The target is a type II toxin-antitoxin system RelE/ParE family toxin from Rhizobiaceae.

Target sequence: MSAVLFHPRADGDQDEIYRWTVANWGEGKAAAYITGLHAHLERLAQLPGLWRPLSRRLTVLIETDEPIYVSRYRMHYVFFRRLHEGRLGVLRLIDVRRDMPRKLRRELIQMARDPLQ

Starting minibinder sequence: DEEENDKALMALIDNYIFAIIEVDEDDEESIKEIVEEFADIVKNKLFPKLSKDIQKIAKEFLRKVEEKKDSGSGEELFEVFHEFMAKVDSKLFQ

The predicted pose of the binder on its target:
Amino acid sequence: MSAVLFHPRADGDQDEIYRWTVANWGEGKAAAYITGLHAHLERLAQLPGLWRPLSRRLTVLIETDEPIYVSRYRMHYVFFRRLHEGRLGVLRLIDVRRDMPRKLRRELIQMARDPLQ
Amino acid sequence: DEEENDKALMALIDNYIFAIIEVDEDDEESIKEIVEEFADIVKNKLFPKLSKDIQKIAKEFLRKVEEKKDSGSGEELFEVFHEFMAKVDSKLFQ
């Protein structure tokens, strides 16, 4: 049983990261980046006391009552929630260099409408 | 030491970037204030403690913030902040 689960959209985000990184840095560095991302997520799952919640203002804006958390692995934000049995559910992986406030709201709204199953 | 101070800089960057995430998208002044506050800390408290390579990156960041603080938009300062973060990350993870 994995401590970390990915929403289908987050799986797509990982595929995009891998493809972009291969195209720009080569397969070796792309594999290392994804491996490091997964190690970061496994460590994060073991340390729920370190989870940084998004403010209530943002969670109300996206019309969800469940806490949404944010972390950063290098050049990507990880947005995630708590799942049953203490597992970590990754909702999205978003490049830190994007126009964050406006784009983030759109992504969070989309994320809240696509629940993990 | 310098290496630990450089890593502490990344942790400080995290606190400030997560503060920006929480700002309303229309609140240009709050974004500018957050970036300028971070820049002041880098300039006045952290700079001599950082490694030479990170100091070089920080000097360019501070110069850009100074150029844009009066006339720049919050989005422009946000972009300057992210460029700084990306360069520090790249240097630390060579």
């Amino acid at each position: 049983m994995s401590a970390v689960l990915f929403h289908p959209r987050a799986d797509g985000d990982q595929d995009e990261i891998y493809r972009w990184t291969v195209a720009n840095w080569g397969e070796g560095k792309a594999a290392a980046y994804i491996t490091g991302l997964h190690a970061h997520l496994e460590r994060l799952a073991q340390l729920p006391g370190l989870w940084r919640p998004l403010s209530r203002r943002l969670t109300v804006l996206i019309e969800t009552d469940e806490p949404i958390y944010v972390s950063r692995y290098r050049m990507h934000y990880v947005f995630f929630r708590r799942l049953h049995e203490g597992r970590l559910g990754v909702l999205r992986l978003i490049d830190v260099r994007r126009d964050m406030p406006r784009k983030l709201r759109r992504e969070l709204i989309q994320m809240a409408r696509d629940p993990l199953q | 030491d310098e290496e630990e101070n450089d890593k502490a800089l990344m942790a400080l960057i995290d606190n400030y970037i997560f503060a920006i995430i929480e700002v309303d998208e229309d609140d240009e002044e709050s974004i500018k204030e957050i970036v300028e506050e971070f820049a002041d800390i880098v300039k006045n408290k952290l700079f001599p403690k950082l490694s030479k390579d990170i100091q070089k990156i920080a000097k360019e960041f501070l110069r850009k913030v100074e150029e844009k603080k009066d006339s720049g938009s919050g989005e422009e300062l946000f972009e300057v902040f992210h460029e700084f973060m990306a360069k520090v990350d790249s240097k630390l993870f060579q």

All structures and effects on binding described here are computed predictions, not measurements.

When D14W is introduced into the starting design, predicted binding declines sharply. D14, in the binder's first helix, forms a salt bridge with target R72. Tryptophan removes the negative charge and adds a bulky ring, and the candidate has no reliable pose. Lost charge pairing, crowding or both may be responsible.

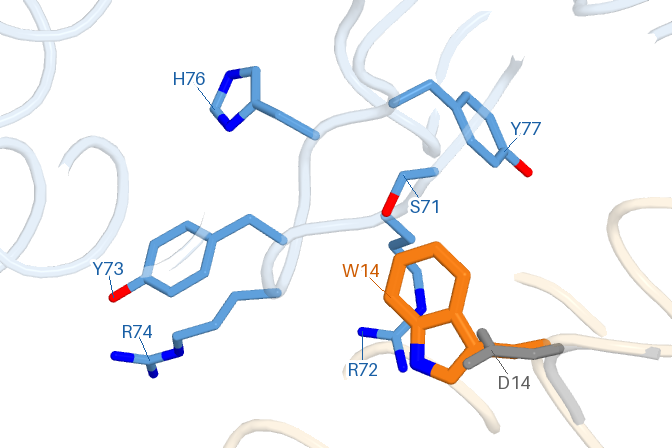
D14W laid onto the earlier pose near target R72 and Y77, with the old side chain gray, the new one orange and target residues blue. Dashes in these pictures mark polar contacts in a single prediction; only those that persist from model to model count as bonds in the text.

With I17N, F18V and F93I together, the modelled complex is much weaker. In the first helix, I17 rests on target Y77, while F18 lies against target R52, V70, S71 and Y77. The binder's F93, near the end of the chain, meets target R74. The changes trade a hydrocarbon side chain for a polar one and remove the aromatic rings. No dependable pose results, and their separate effects are unresolved.

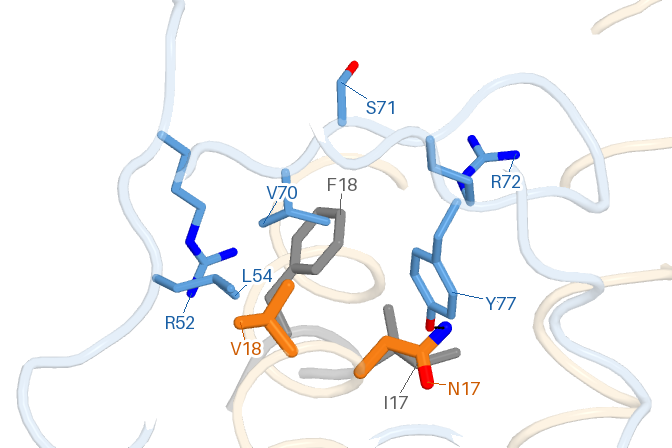
F18V and I17N, with target R52, V70, S71 and Y77.

N15L, E83P and D89N versus the working design: about equivalent in predicted binding. The pose, however, is different. Binder position 15 exchanges a hydrogen bond to target R52 for contact with L108, and P83, at a previously unengaged position, grazes target I62 and D65. D89 had a salt bridge to target R74, whereas neutral N89 hydrogen-bonds with target R81 and the backbone of E66. A similar outcome can thus conceal another binding arrangement. The changes are not kept.

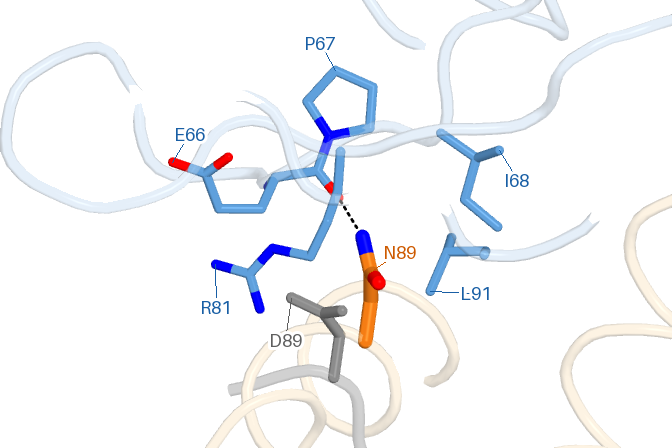
D89N near target E66 and R81, with the old binder laid onto the new pose.

When E22A, D24N and E25D enter the working design, binding is predicted to decline. The binder's E22 hydrogen-bonds to the side chain and backbone of target S55, which alanine's methyl group cannot do. In the following loop, D24 only brushes target R57 and R105, while E25 forms a salt bridge with R105. The candidate cannot be placed with confidence, and lost hydrogen bonding is only one possible cause.

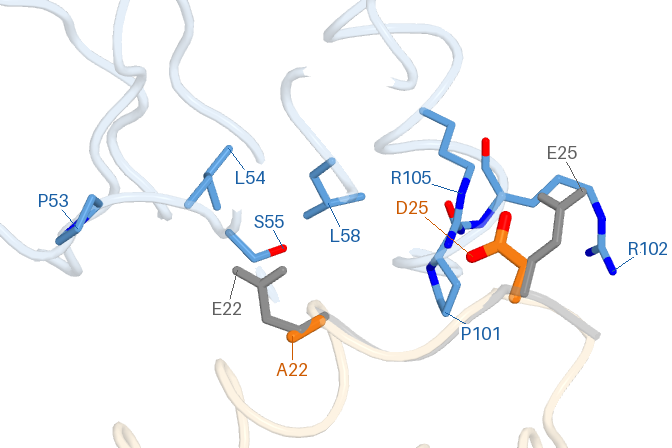
E22A and E25D laid onto the earlier pose, with target S55, P101 and R105.

The combination of I21A, E22K and D89G gives a weaker predicted complex, with an uncertain pose. Alanine shortens the binder side chain that touches target Y77 and M100, lysine reverses the charge beside target S55, and glycine removes the acid paired with target R74. Any of these could contribute.

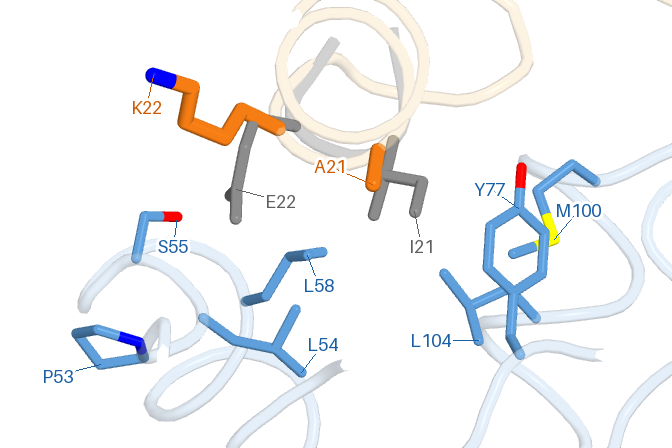
E22K and I21A laid onto the earlier pose, with target S55, Y77 and M100.

F93Q versus the working design: weaker in the prediction. Glutamine still touches target R74, but lacks the broad aromatic face that phenylalanine can offer an arginine. Elsewhere, binder D14 gains a hydrogen bond to target Y77, while E22 loses part of its hold on target S55 and E25 no longer lies against R105. The ring may help seat the binder as a whole.

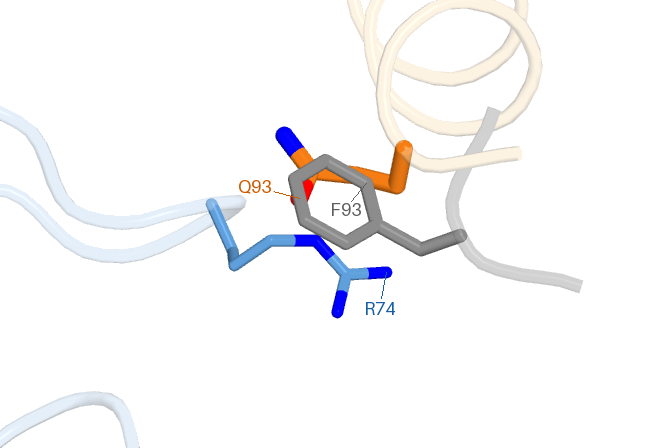
F93Q beside target R74.

When D14Y, E22S and E25W are introduced, modelled binding falls steeply and no pose is well supported. The binder loses the acids that engage target R72, S55 and R105. Stripping negative charge from a surface facing so many arginines is plausibly costly, although the added aromatic bulk could also interfere.

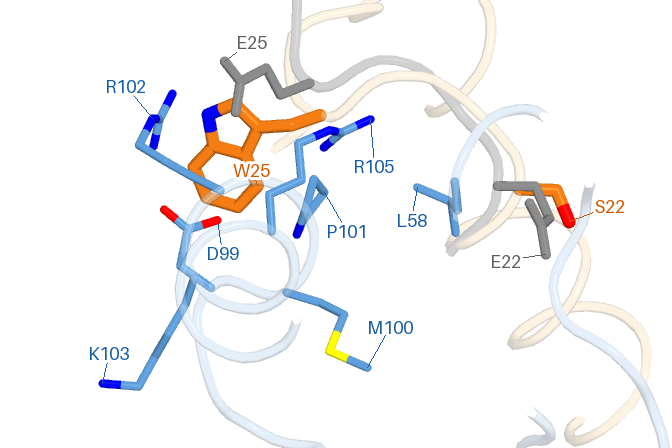
E25W and E22S laid onto the earlier pose, with target L58, P101, R102 and R105.

With F18V alone, the complex is predicted to be weaker. Valine keeps contact with target R52 and picks up L54, but does not reach V70, S71 or Y77. The pose shifts: binder D14 gains contact with target Y77 and I17 with M100, while E22 loses a hydrogen bond to S55. A small hydrophobic group apparently cannot span the patch that phenylalanine covers.

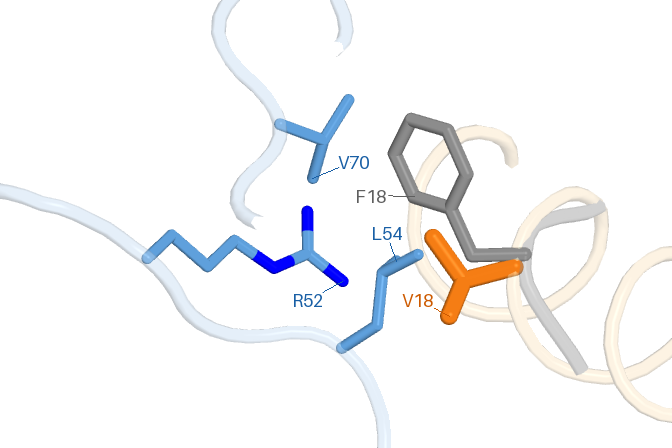
F18V near target R52, L54 and V70, with the old binder laid onto the new pose.

A86L versus the working design: weaker predicted binding. A86, in the binder's fourth helix, sits against target M75, whereas leucine meets R97 instead. Neighboring binder M85 loses target R72, and across the interface E22 loses its hydrogen bond to the S55 backbone. Although a few contacts appear elsewhere, the larger side chain seems to disturb a close fit.

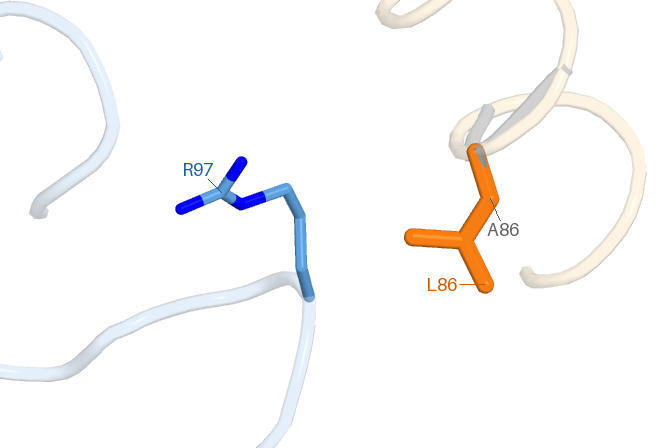
A86L beside target R97, with the old binder laid onto the new pose.

When E22D, E83A and M85A are made together, predicted binding drops markedly, leaving no trustworthy pose. Aspartate preserves the charge at binder position 22 but has less reach toward target S55. Alanine at 85 removes the long side chain lying against target R72 and V96, while E83 had no steady contact to lose. Either shortening at 22 or 85 could matter.

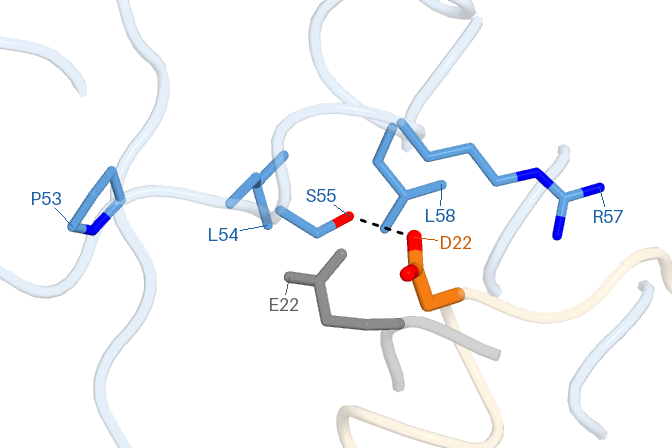
E22D, with target L54, S55, R57 and L58.

With E22K on its own, the modelled complex is far weaker and its geometry is unsettled. Glutamate can accept hydrogen bonds from target S55, whereas lysine's amino group can only donate them and brings positive charge to an arginine-rich region. This isolated change suggests that an acceptor, a negative charge or both are needed here.

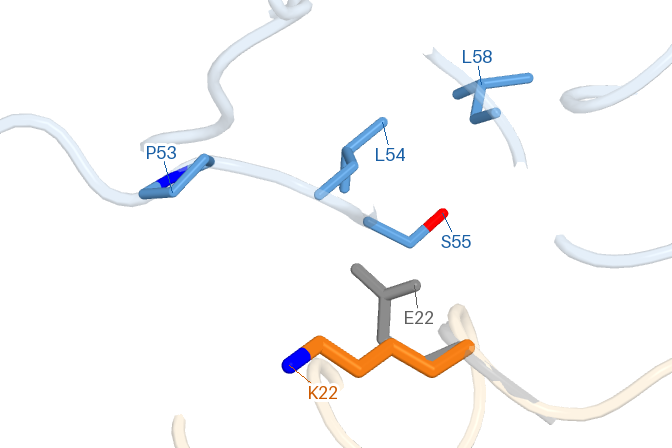
E22K, with target P53, L54, S55 and L58.

E25D, M85E and F93W versus the working design: much weaker, as computed, with no convincing pose. The changes shorten the acid facing target R105, enlarge the ring at target R74, and put a carboxylate where methionine touches target R72 and V96. An acid might suit the arginine but would be a poor partner for the valine. No single change can be assigned the loss.

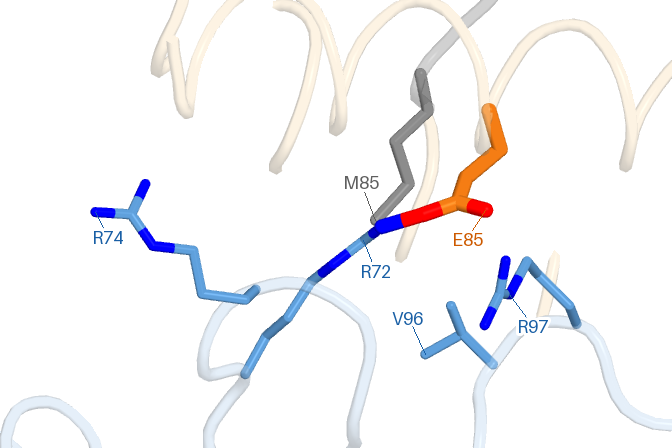
M85E, with target R72, R74, V96 and R97.

When E25P is introduced into the working design, predicted binding improves. The salt bridge to target R105 disappears, but proline retains contact with P101 and R105 and adds R102. The adjacent binder residue, D26, now forms a salt bridge with R102, while M85 loses contact with target R72. Proline restricts the backbone and may hold this loop in a shape that presents D26 well. E25P joins the working design.

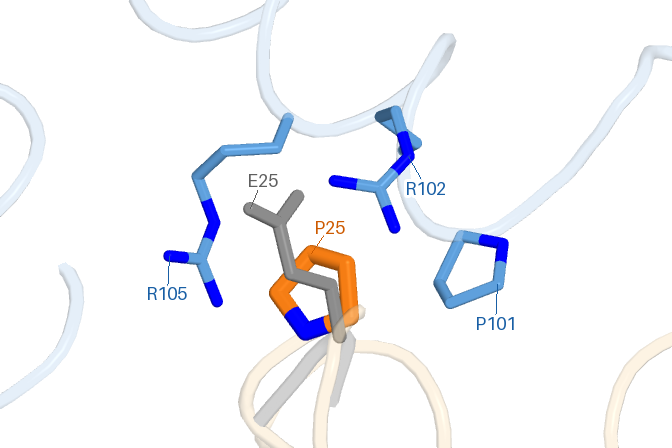
E25P against target P101, R102 and R105.

With F18Y, E22T and M85T, the predicted complex is much weaker and cannot be reliably positioned. Tyrosine adds a hydroxyl to the ring lying by target V70 and Y77. Threonine is shorter than both the glutamate that now engages target S55, R57 and L58 and the methionine that now touches M75 and V96. Lost reach is a plausible explanation, but the hydroxyl's effect is not isolated.

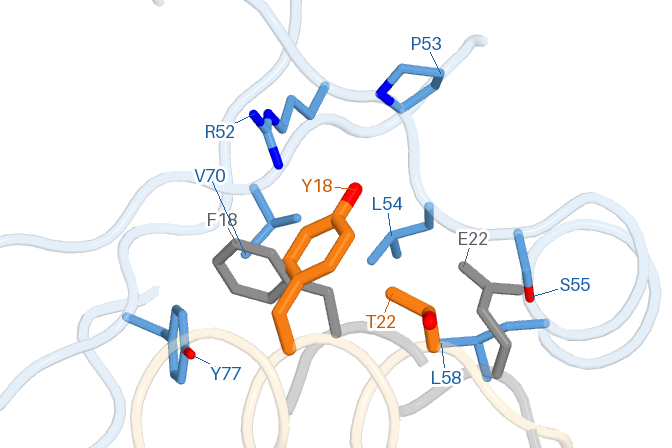
F18Y and E22T, with target R52, S55, V70 and Y77.

I17L versus the working design: stronger predicted binding. Isoleucine touches only target Y77, whereas leucine also reaches R72 and V96, and binder I21 gains contact with target F79. The isomers have the same size, but leucine branches farther from the backbone, which may fit this surface better and also favors a helix. I17L is carried forward.

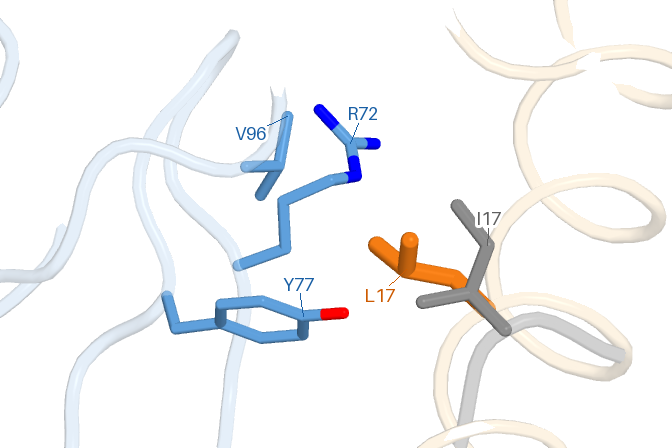
I17L among target R72, Y77 and V96.

When A11L, E79A and F81L are added, binding is expected to improve. None of the new side chains steadily touches the target, and alanine at 79 gives up glutamate's contact with target M100. Elsewhere, binder H82 gains a hydrogen bond to target Y77, E75 meets P101, and A86 meets M75, while L17 loosens from Y77 and I21 from F79. A subtle resettling of the binder's helices is possible, but the contacts do not identify the responsible change. All three are kept.

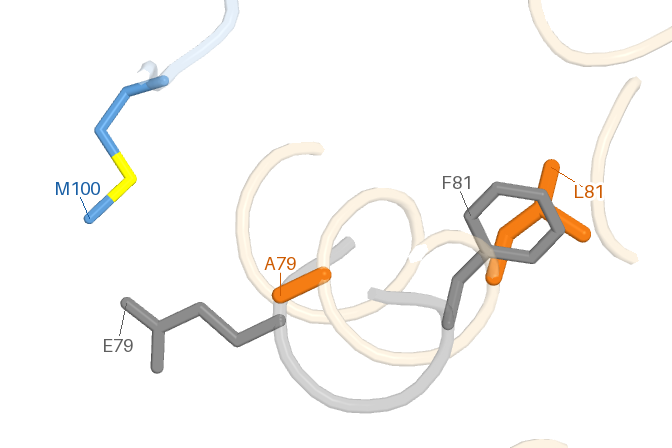
E79A and F81L, with target M100.

With A86M, the modelled complex is weaker. Methionine keeps alanine's contact with target M75 and extends to R97, but the binder's own M85 loses M75. As with leucine at this position, reaching R97 brings no net benefit, probably because the added bulk unsettles neighboring packing.

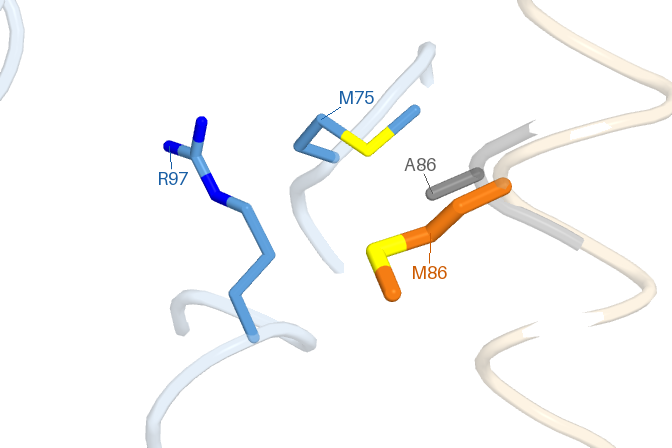
A86M, with target M75 and R97.

I21Y versus the working design: far weaker in the prediction, with no credible pose. The binder's I21 now fits against target Y77 and L104. Tyrosine is longer, rigid and polar at its tip, so it probably cannot be accommodated in this largely hydrophobic site.

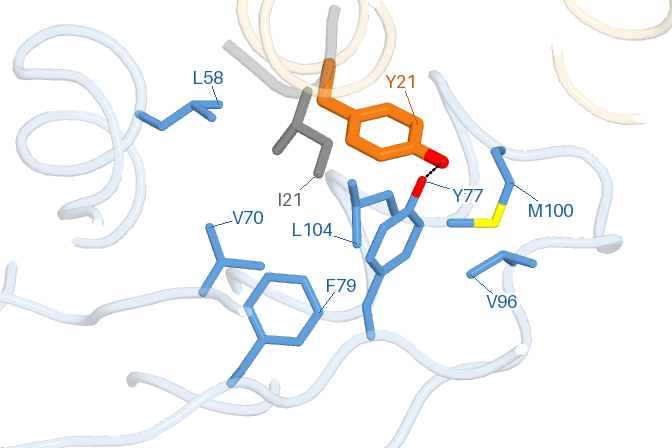
I21Y, with target Y77, F79, M100 and L104.

When L17I, P25T and D26N are introduced, predicted binding declines greatly. Isoleucine contacts target Y77, which leucine by now only skims. Threonine keeps target R102 but loses P101 and R105, and neutral N26 loses the salt bridge to R102. Binder F18 also leaves target R52, S71 and R72, though it gains L58 and D14 gains Y77. The loop's weakened hold is a likely contributor, but the changes act together and none is kept.

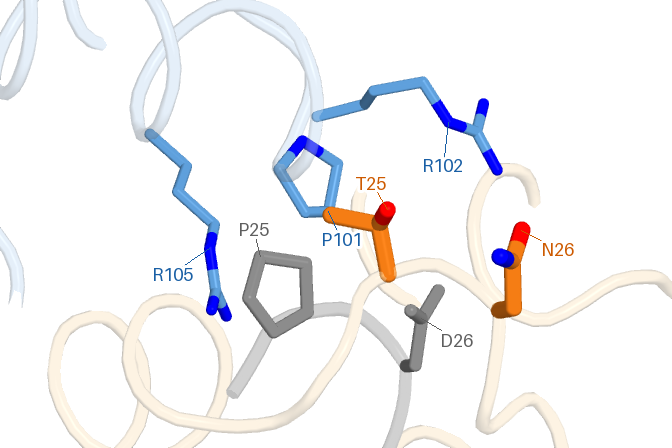
P25T and D26N, with target P101, R102 and R105.

The best design overall carries A11L, I17L, E25P, E79A and F81L. It is predicted to bind far better than the starting design, and its interface is modelled with confidence.

Final sequence: DEEENDKALMLLIDNYLFAIIEVDPDDEESIKEIVEEFADIVKNKLFPKLSKDIQKIAKEFLRKVEEKKDSGSGEELFAVLHEFMAKVDSKLFQ

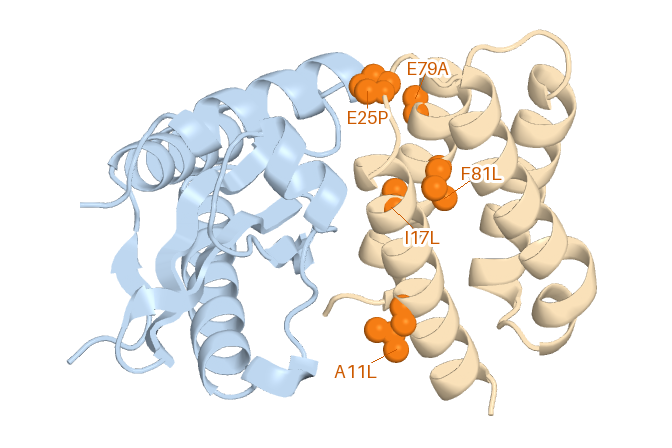
The whole final complex, with the target pale blue, the binder pale orange and the side chains that differ from the start as orange spheres.

The predictions favor a binder that combines closely fitted hydrophobic groups with well-placed acids. In the first helix, they favor phenylalanine at 18 across target R52, V70 and Y77, isoleucine at 21 against Y77 and L104, and glutamate at 22 for hydrogen bonds to S55. Aspartate at 14 pairs with target R72. Leucine is preferred at 17, although its final contacts are light. In the loop, proline at 25 lies against target P101, R102 and R105, with aspartate at 26 pairing with R102.

In the fourth helix, the favored design keeps H82 hydrogen-bonded to target Y77 and the V96 backbone, M85 against M75 and V96, and D89 paired with R72 and R74, though none of these positions is tested alone. A small alanine suits position 86, and phenylalanine at 93 suits target R74. The predictions argue against bulky aromatics at 14 and 21, a small side chain at 18, positive charge at 22, larger side chains at 86 and a polar replacement for the ring at 93.